# Mutating a nanobody against FixB

The target was the bacterial protein FixB.

Target sequence: MAGSGHCRDPHRNPGASEQQRDLDKARLVVSVGRGIGSKENISLAEALCQTIGAELACSRPVAENEKWMEHERYVGISNLMLKPELYLAVGISGQIQHMVGANGAQTIFAINKDKNAPIFQYADFGIVGDALKILPALTAALAR

Starting nanobody, numbered sequentially along the chain: EVQLVESGGGLVQAGGSLRLSCVASGITIKGHFMAWYRQPPGNERDWVATISREETAYADSVKGRFTVSRDNAKNTLYLQMNSLEPEDTATYYCWDRKSKIWGQGTLVTVSS

Backbone model:
Amino acid sequence: MAGSGHCRDPHRNPGASEQQRDLDKARLVVSVGRGIGSKENISLAEALCQTIGAELACSRPVAENEKWMEHERYVGISNLMLKPELYLAVGISGQIQHMVGANGAQTIFAINKDKNAPIFQYADFGIVGDALKILPALTAALAR
Amino acid sequence: EVQLVESGGGLVQAGGSLRLSCVASGITIKGHFMAWYRQPPGNERDWVATISREETAYADSVKGRFTVSRDNAKNTLYLQMNSLEPEDTATYYCWDRKSKIWGQGTLVTVSS
Repeated sequence: MAGSGHCRDPHRNPGASEQQRDLDKARLVVSVGRGIGSKENISLAEALCQTIGAELACSRPVAENEKWMEHERYVGISNLMLKPELYLAVGISGQIQHMVGANGAQTIFAINKDKNAPIFQYADFGIVGDALKILPALTAALAR
Repeated sequence: EVQLVESGGGLVQAGGSLRLSCVASGITIKGHFMAWYRQPPGNERDWVATISREETAYADSVKGRFTVSRDNAKNTLYLQMNSLEPEDTATYYCWDRKSKIWGQGTLVTVSS
């Protein structure tokens, strides 16, 4: 079962390497920050990813502080610098260290409940609202 | 018409300094997410420095030597480059996230 995320490789972490390579070439990226609320809520972003063919990424705090996702998936100055067609930032505040990693995207779309989140100053489009309601609605609307 | 025009490039000896300017017209750049990139001869365009509303970030290769800043009154983005090294030789480009416009670039050559 490829993509389970439990793989270990003596030369390197092959699951992490495969995920990083997939993200580096991804046309569509859905990225979650602490604003997703919990590790369990990431399943809503995963469902959207499956529906639209996107790869899942995250903020550094999600990977390092919360440990909700693997280190290899975080976007920012110290890790991934991505160039997707769409970067959908869910619950990400928009600190410059993160935004440097997303800067290469053709379109940055932000979902955040805080209307004052810095990400809205830099995203091309945004929705101020609850990601827990918005993500299922997007998944349902884009299913076909 | 939106334009970004870089200037200030030139030939400089290693250890020297240059200040690049990027003058914007057709847009107001106050608060914009803007960046400097550089393209060394025969290589891909590399990220150098970024400025957001009040924060800055730098590539490791230039940290401590380069400073990005913005003068809102002059609608101009700057890159102060100190302690230049031959590896800094490149065409330097200004970029604005919101308009997605690149400048045409200014050549910096650092001789040993």

All structures and outcomes here were predicted by computation, and none was checked in the laboratory.

## Glutamate 55 to tyrosine and lysine 100 to histidine

Mutating the nanobody's glutamate 55 to tyrosine and lysine 100 to histidine was predicted to diminish binding greatly relative to the parent, the best design so far. In the parent, Glu55 in the CDR2 loop lay against the target's Ile96, while Lys100 in CDR3 formed a salt bridge with the target's Asp124. The mutant could not be placed reliably on FixB. Histidine, being mostly uncharged, probably could not sustain the salt bridge, but either mutation might have caused the loss.

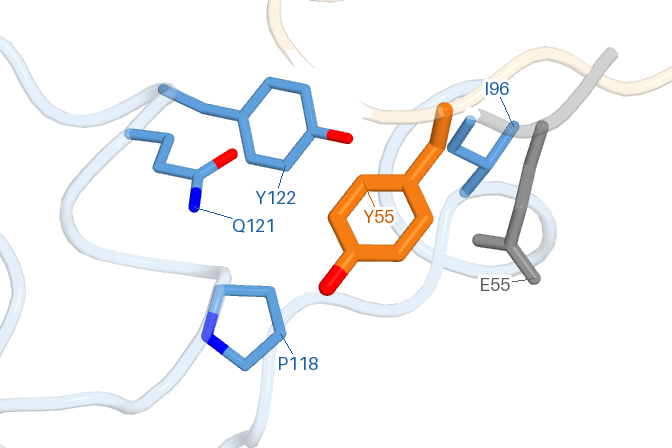
Glutamate 55 to tyrosine near the target's Ile96, Pro118, Gln121 and Tyr122, with the old side chain gray, the new one orange and target residues blue. These views use one predicted model apiece and draw its polar contacts as dashes; only those that persist from model to model count as bonds in the text.

## Alanine 57 to valine

Changing alanine 57 to valine left predicted binding essentially unchanged. Both versions of this CDR2 residue rested against Ile96, in a helix of the target. There seemed to be room for two more methyl groups but little benefit from them, and the parent was retained.

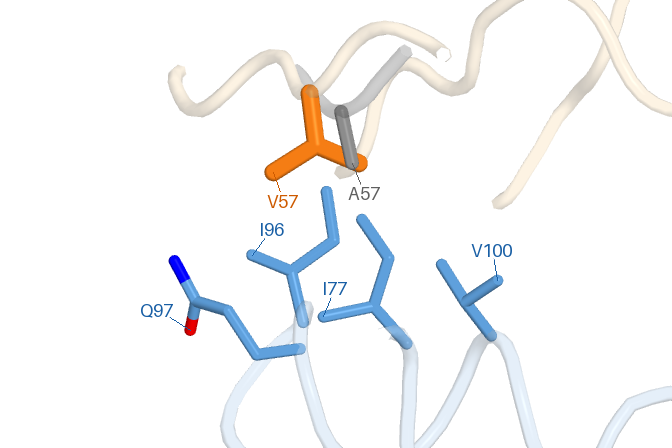
Alanine 57 to valine, with the target's Ile77, Ile96, Gln97 and Val100.

## Arginine 53 to tyrosine and tyrosine 58 to tryptophan

A mutant combining arginine 53 to tyrosine with tyrosine 58 to tryptophan, both in CDR2, was predicted to bind about as well as the parent. The backbone of Arg53 had hydrogen-bonded to the target's Tyr122, whereas Tyr53 made no lasting contact. Position 58 only grazed the target's Ile77 with either ring. The nanobody's Phe33 picked up a contact with the target's Val100, but neither mutation was kept.

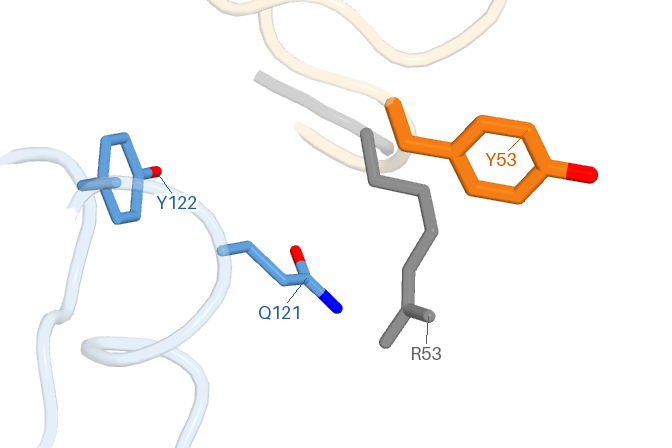
Arginine 53 to tyrosine beside the target's Gln121 and Tyr122.

## Phenylalanine 33 to leucine and glutamate 54 to aspartate

Together, phenylalanine 33 to leucine and glutamate 54 to aspartate gave a large predicted gain, and this mutant became the parent. In CDR1, Phe33 had touched the target's Met99, Asn103 and Tyr122; Leu33 kept only Met99 and Tyr122. Position 54, in CDR2, had no stable contact before or after. A smaller hydrophobic side chain at 33 may have let the surfaces settle together, although the two mutations were not tested separately.

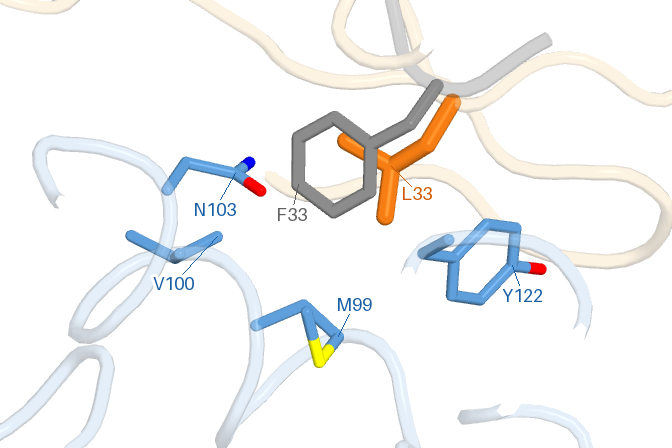
Phenylalanine 33 to leucine among the target's Met99, Val100, Asn103 and Tyr122.

## Arginine 97 to tryptophan and lysine 100 to serine

With arginine 97 to tryptophan and lysine 100 to serine, predicted binding was sharply reduced. Both original CDR3 residues formed salt bridges with the target's Asp124. Arg97 also touched the target's Ile108 and hydrogen-bonded to its backbone at Asn103 and Ala105, while Lys100 did so at Gln106. No dependable binding arrangement emerged for the mutant, plausibly because both positive charges facing Asp124 were gone.

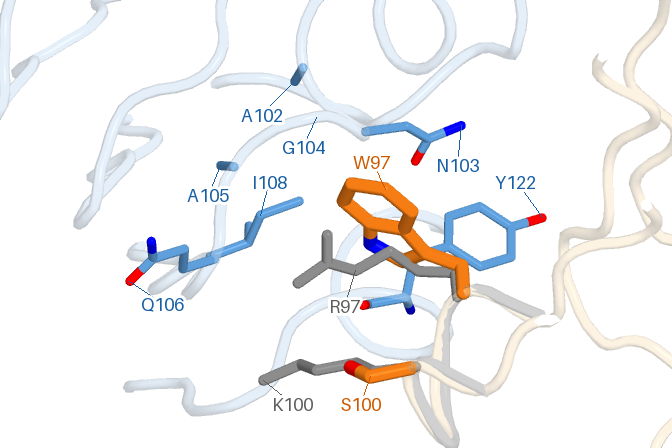
Arginine 97 to tryptophan and lysine 100 to serine, overlaid on the parent's pose near the target's Asn103, Ala105, Gln106, Ile108 and Tyr122.

## Glutamate 55 to isoleucine

The single mutation glutamate 55 to isoleucine made a far poorer predicted binder. In this parent, Glu55 both leaned on the target's Ile96 and hydrogen-bonded to its backbone. Isoleucine might seem a natural partner for another isoleucine, but its side chain cannot satisfy a polar backbone group. That explanation remained tentative, because the mutant's position on the target was uncertain.

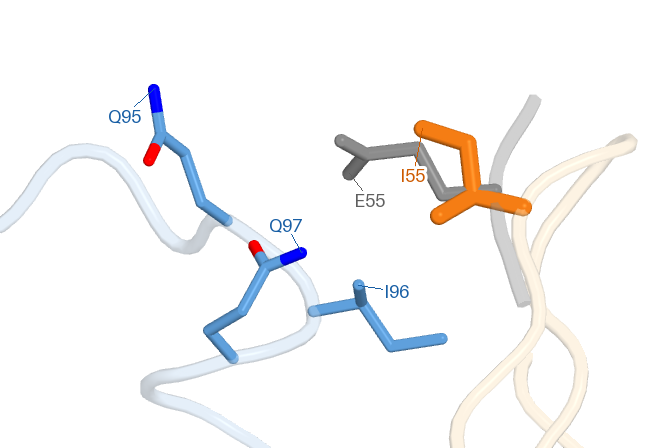
Glutamate 55 to isoleucine next to the target's Gln95, Ile96 and Gln97.

## Leucine 33 to proline

Mutating leucine 33 to proline was predicted to boost binding, and the mutant became the new parent. Pro33 kept the contact with the target's Tyr122 and exchanged Met99 for Gln121. Two hydrogen bonds appeared elsewhere, from the backbone of the nanobody's Arg53 to the target's Gln121, and from its Lys98 to the target's Ala123 backbone. The compact, rigid proline ring may have helped seat the neighboring loops against this stretch of FixB.

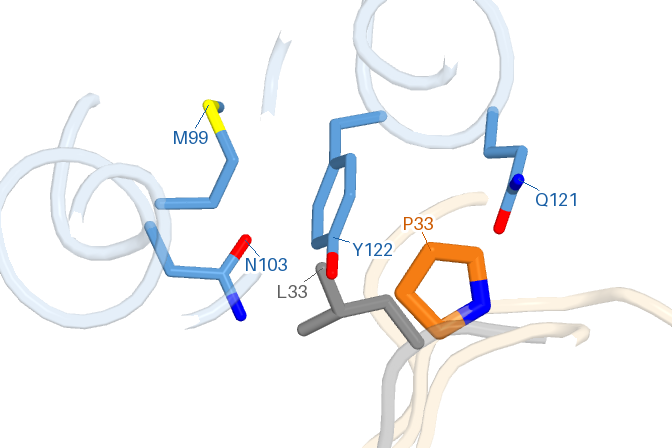
Leucine 33 to proline, with the target's Met99, Asn103, Gln121 and Tyr122.

## Arginine 97 to tyrosine

The arginine 97 to tyrosine mutant was predicted to bind more weakly. In the parent, Arg97 hydrogen-bonded to the target's backbone at Asn103, Ala105 and Tyr122, lay against Ile108 and Tyr122, and paired with Asp124. Tyr97 instead bonded to the target's Met99 backbone and touched Asn103 and Tyr122.

The nanobody also shifted. Its framework residues Tyr37 and Trp47 gained, respectively, a hydrogen bond to the target's Asn103 and contact with Ile96, while its Glu55 lost the hydrogen bond to Ile96. The new contacts apparently did not make up for the arginine's network.

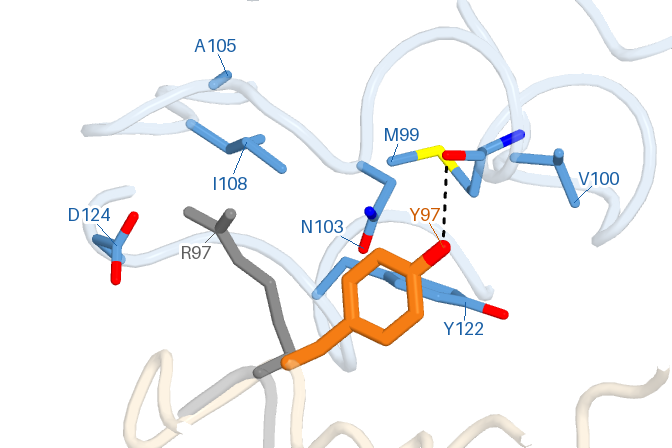
Arginine 97 to tyrosine amid the target's Met99, Asn103, Ala105, Ile108, Tyr122 and Asp124.

## Threonine 50 to phenylalanine and glutamate 55 to phenylalanine

Pairing threonine 50 to phenylalanine with glutamate 55 to phenylalanine brought a large predicted loss. Both CDR2 residues had contacted the target's Ile96, with Glu55 also bonding to its backbone. The mutant yielded no trustworthy complex. Two bulky rings may have crowded Ile96, or losing the glutamate may have been enough.

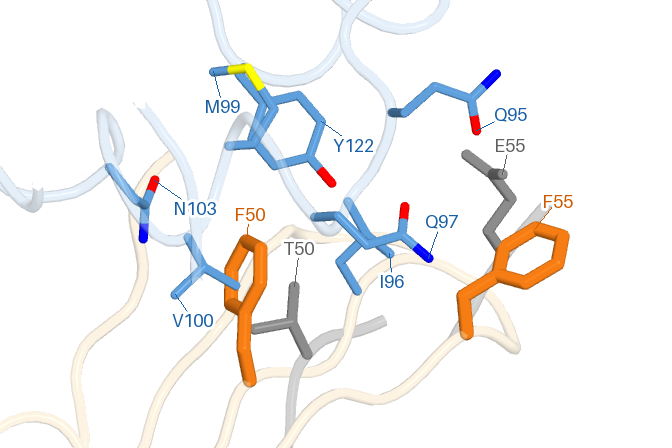
Threonine 50 to phenylalanine and glutamate 55 to phenylalanine around the target's Gln95, Ile96, Gln97 and Val100.

## Lysine 98 to methionine

Changing lysine 98 to methionine made no appreciable difference to predicted binding, so the parent stayed. This CDR3 residue traded its hydrogen bond to the target's Ala123 backbone for packing against Tyr122. Either the bond contributed little or the nonpolar contact compensated for it.

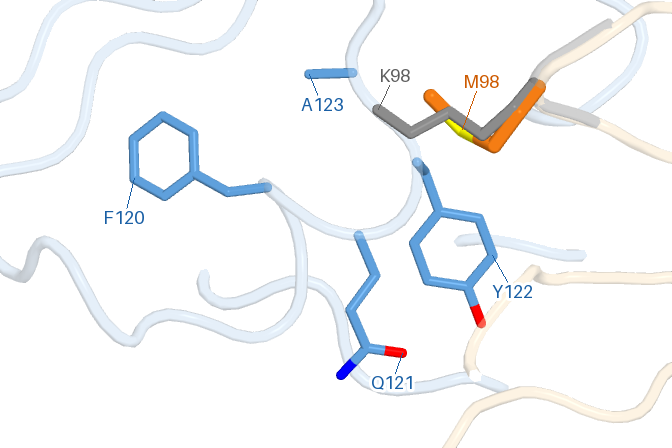
Lysine 98 to methionine by the target's Phe120, Gln121, Tyr122 and Ala123.

## Arginine 97 to lysine

Mutating arginine 97 to lysine reduced predicted binding. Lys97 touched the target's Asn103 and Tyr122 but made neither the backbone hydrogen bonds nor the salt bridge, and the nanobody's Lys98 lost its bond to the target's Ala123. Positive charge alone seemed insufficient, perhaps because arginine's longer side chain ends in a flat guanidinium group that can bridge several acceptors.

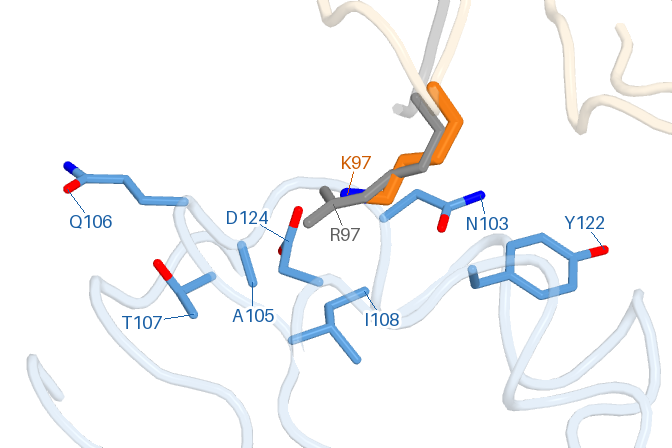
Arginine 97 to lysine, with the target's Asn103, Ala105, Ile108, Tyr122 and Asp124.

## Glycine 31 to threonine

After glycine 31 to threonine, predicted binding was about the same, and the mutation was not carried forward. Either residue at this CDR1 position only brushed the target's Gln121, suggesting a site at the rim of the interface.

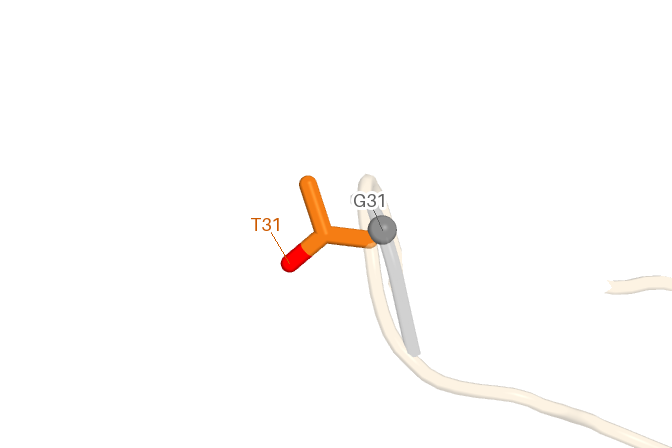
Glycine 31 to threonine, with no target residue near enough to be drawn.

## Arginine 97 to histidine

Changing arginine 97 to histidine was predicted to diminish binding severely. His97 still met the target's Asn103 and Tyr122, but its short, mostly neutral side chain reproduced none of the arginine's polar contacts, a likely reason for the loss. The nanobody's Trp95 also parted from the target's Asn103.

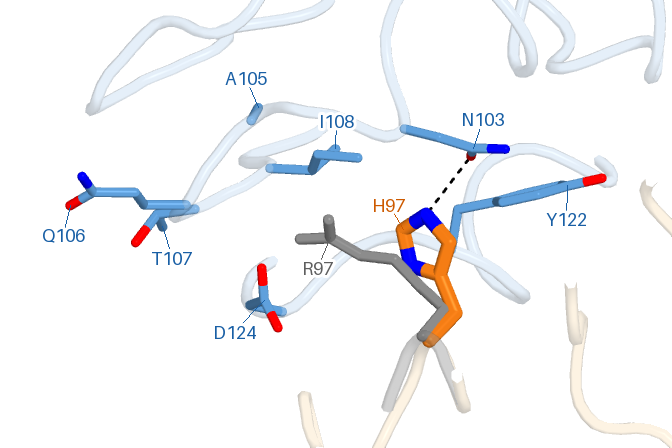
Arginine 97 to histidine near the target's Asn103, Ala105, Ile108, Tyr122 and Asp124.

## Arginine 53 to glycine

The arginine 53 to glycine mutant was predicted to bind much like the parent, which was kept. Position 53 lost its packing and backbone hydrogen bond with the target's Gln121, and the nanobody's Glu55 lost its bond to the target's Ile96. Perhaps in compensation, the nanobody's Ser52 now touched and hydrogen-bonded to the target's Tyr122. The result also suggested that Glu55 mattered for more than that one bond.

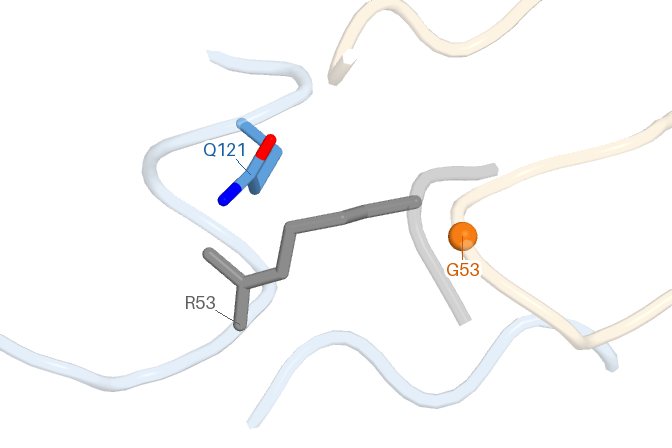
Arginine 53 to glycine beside the target's Gln121.

## Glycine 31 to arginine and arginine 97 to lysine

Combining glycine 31 to arginine with arginine 97 to lysine produced a much poorer predicted binder. Arg31 found no consistent partner, and Lys97 retained only packing against the target's Ile108 and Tyr122. The nanobody's Arg53 also lost its backbone bond to the target's Gln121. The loss exceeded that with Lys97 alone, so Arg31 probably added a cost in this setting.

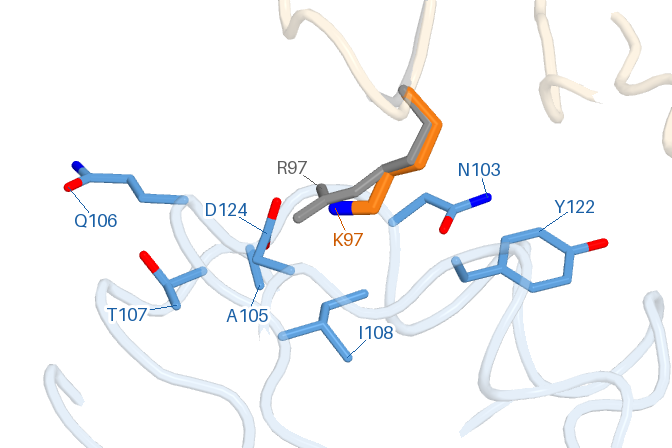
Arginine 97 to lysine among the target's Asn103, Ala105, Ile108, Tyr122 and Asp124.

## Glutamate 55 to methionine and lysine 98 to tyrosine

With glutamate 55 to methionine and lysine 98 to tyrosine, the nanobody was predicted to bind far more weakly. Met55 touched the target's Ile96 without hydrogen-bonding to it. Tyr98 lay against the target's Gln121 and bonded to the backbone there instead of at Ala123.

Elsewhere, the nanobody's Ser52 gained packing and a hydrogen bond with the target's Tyr122, but its Arg97 stopped packing there. The target's Gln121 also lost its contact with the nanobody's Pro33 and its bond to Arg53. Earlier mutants made position 55 the likelier cause, though this pair could not establish that.

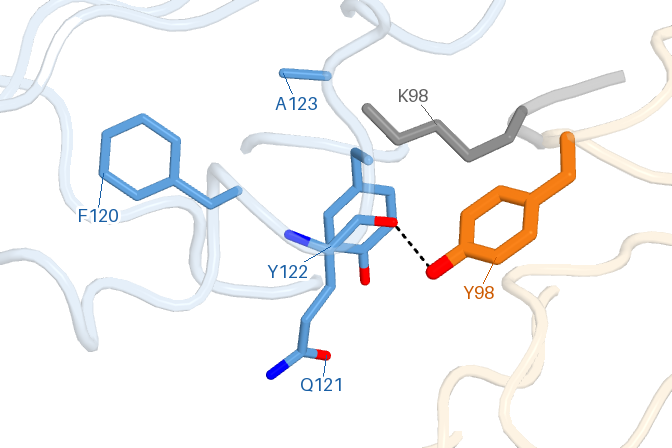
Lysine 98 to tyrosine, with the target's Phe120, Gln121, Tyr122 and Ala123.

## Arginine 97 to isoleucine

Mutating arginine 97 to isoleucine caused a large predicted loss. Ile97 rested against the target's Asn103 and Tyr122, but its hydrocarbon side chain offered no polar bonds. The nanobody's Lys100 also left the target's Asp124 for the backbone of Ala105. Asp124 was thus deprived of both salt bridges, which probably contributed.

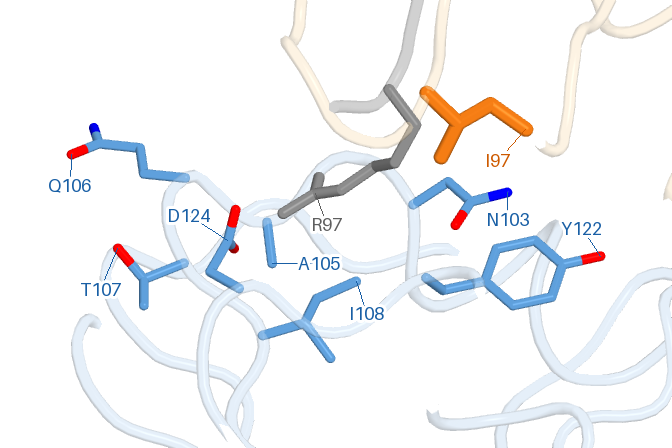
Arginine 97 to isoleucine by the target's Asn103, Ala105, Ile108, Tyr122 and Asp124.

## Proline 33 to glutamine

Changing proline 33 to glutamine greatly reduced predicted binding. Gln33 kept the contacts with the target's Gln121 and Tyr122 and even added a hydrogen bond to Gln121. However, the nanobody's Arg53 and Lys98 lost their hydrogen bonds, and its Arg97 no longer packed against Tyr122. The longer, flexible residue may have gained a local bond at the expense of the surrounding fit.

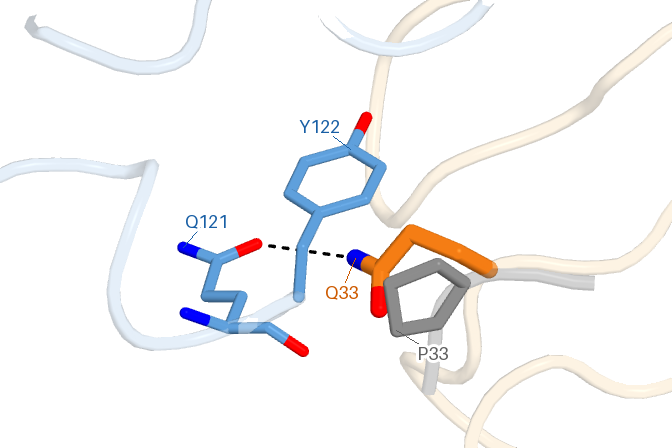
Proline 33 to glutamine next to the target's Gln121 and Tyr122.

## What the predictions favored

The best design carried phenylalanine 33 to proline, reached by way of leucine, and glutamate 54 to aspartate. It was predicted to bind far more tightly than the starting nanobody, and its interface was modelled with confidence.

Final sequence: EVQLVESGGGLVQAGGSLRLSCVASGITIKGHPMAWYRQPPGNERDWVATISRDETAYADSVKGRFTVSRDNAKNTLYLQMNSLEPEDTATYYCWDRKSKIWGQGTLVTVSS

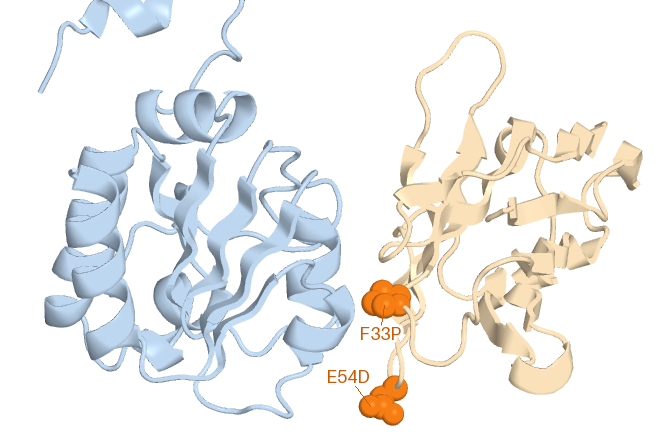
The whole final complex, with FixB pale blue, the nanobody pale orange and side chains that differ from the start as orange spheres.

Above all, the predictions favored arginine at nanobody position 97, where it engaged the target's backbone and shared Asp124 with the nanobody's Lys100. They also favored glutamate at 55, against the target's Ile96, and a compact proline at 33, against Gln121 and Tyr122. Further packing came from the nanobody's small Thr50 and Ala57 on the target's Ile96, and from two residues never mutated: Trp47 on the target's Ile77, Met81 and Val100, and Trp95 on its Asn103.

Nanobody positions 31, 53, 57, 58 and 98 each tolerated at least one substitution without predicted benefit. The predictions argued against a hydrophobic residue at 55, glutamine at 33, and every replacement tried for Arg97, even lysine.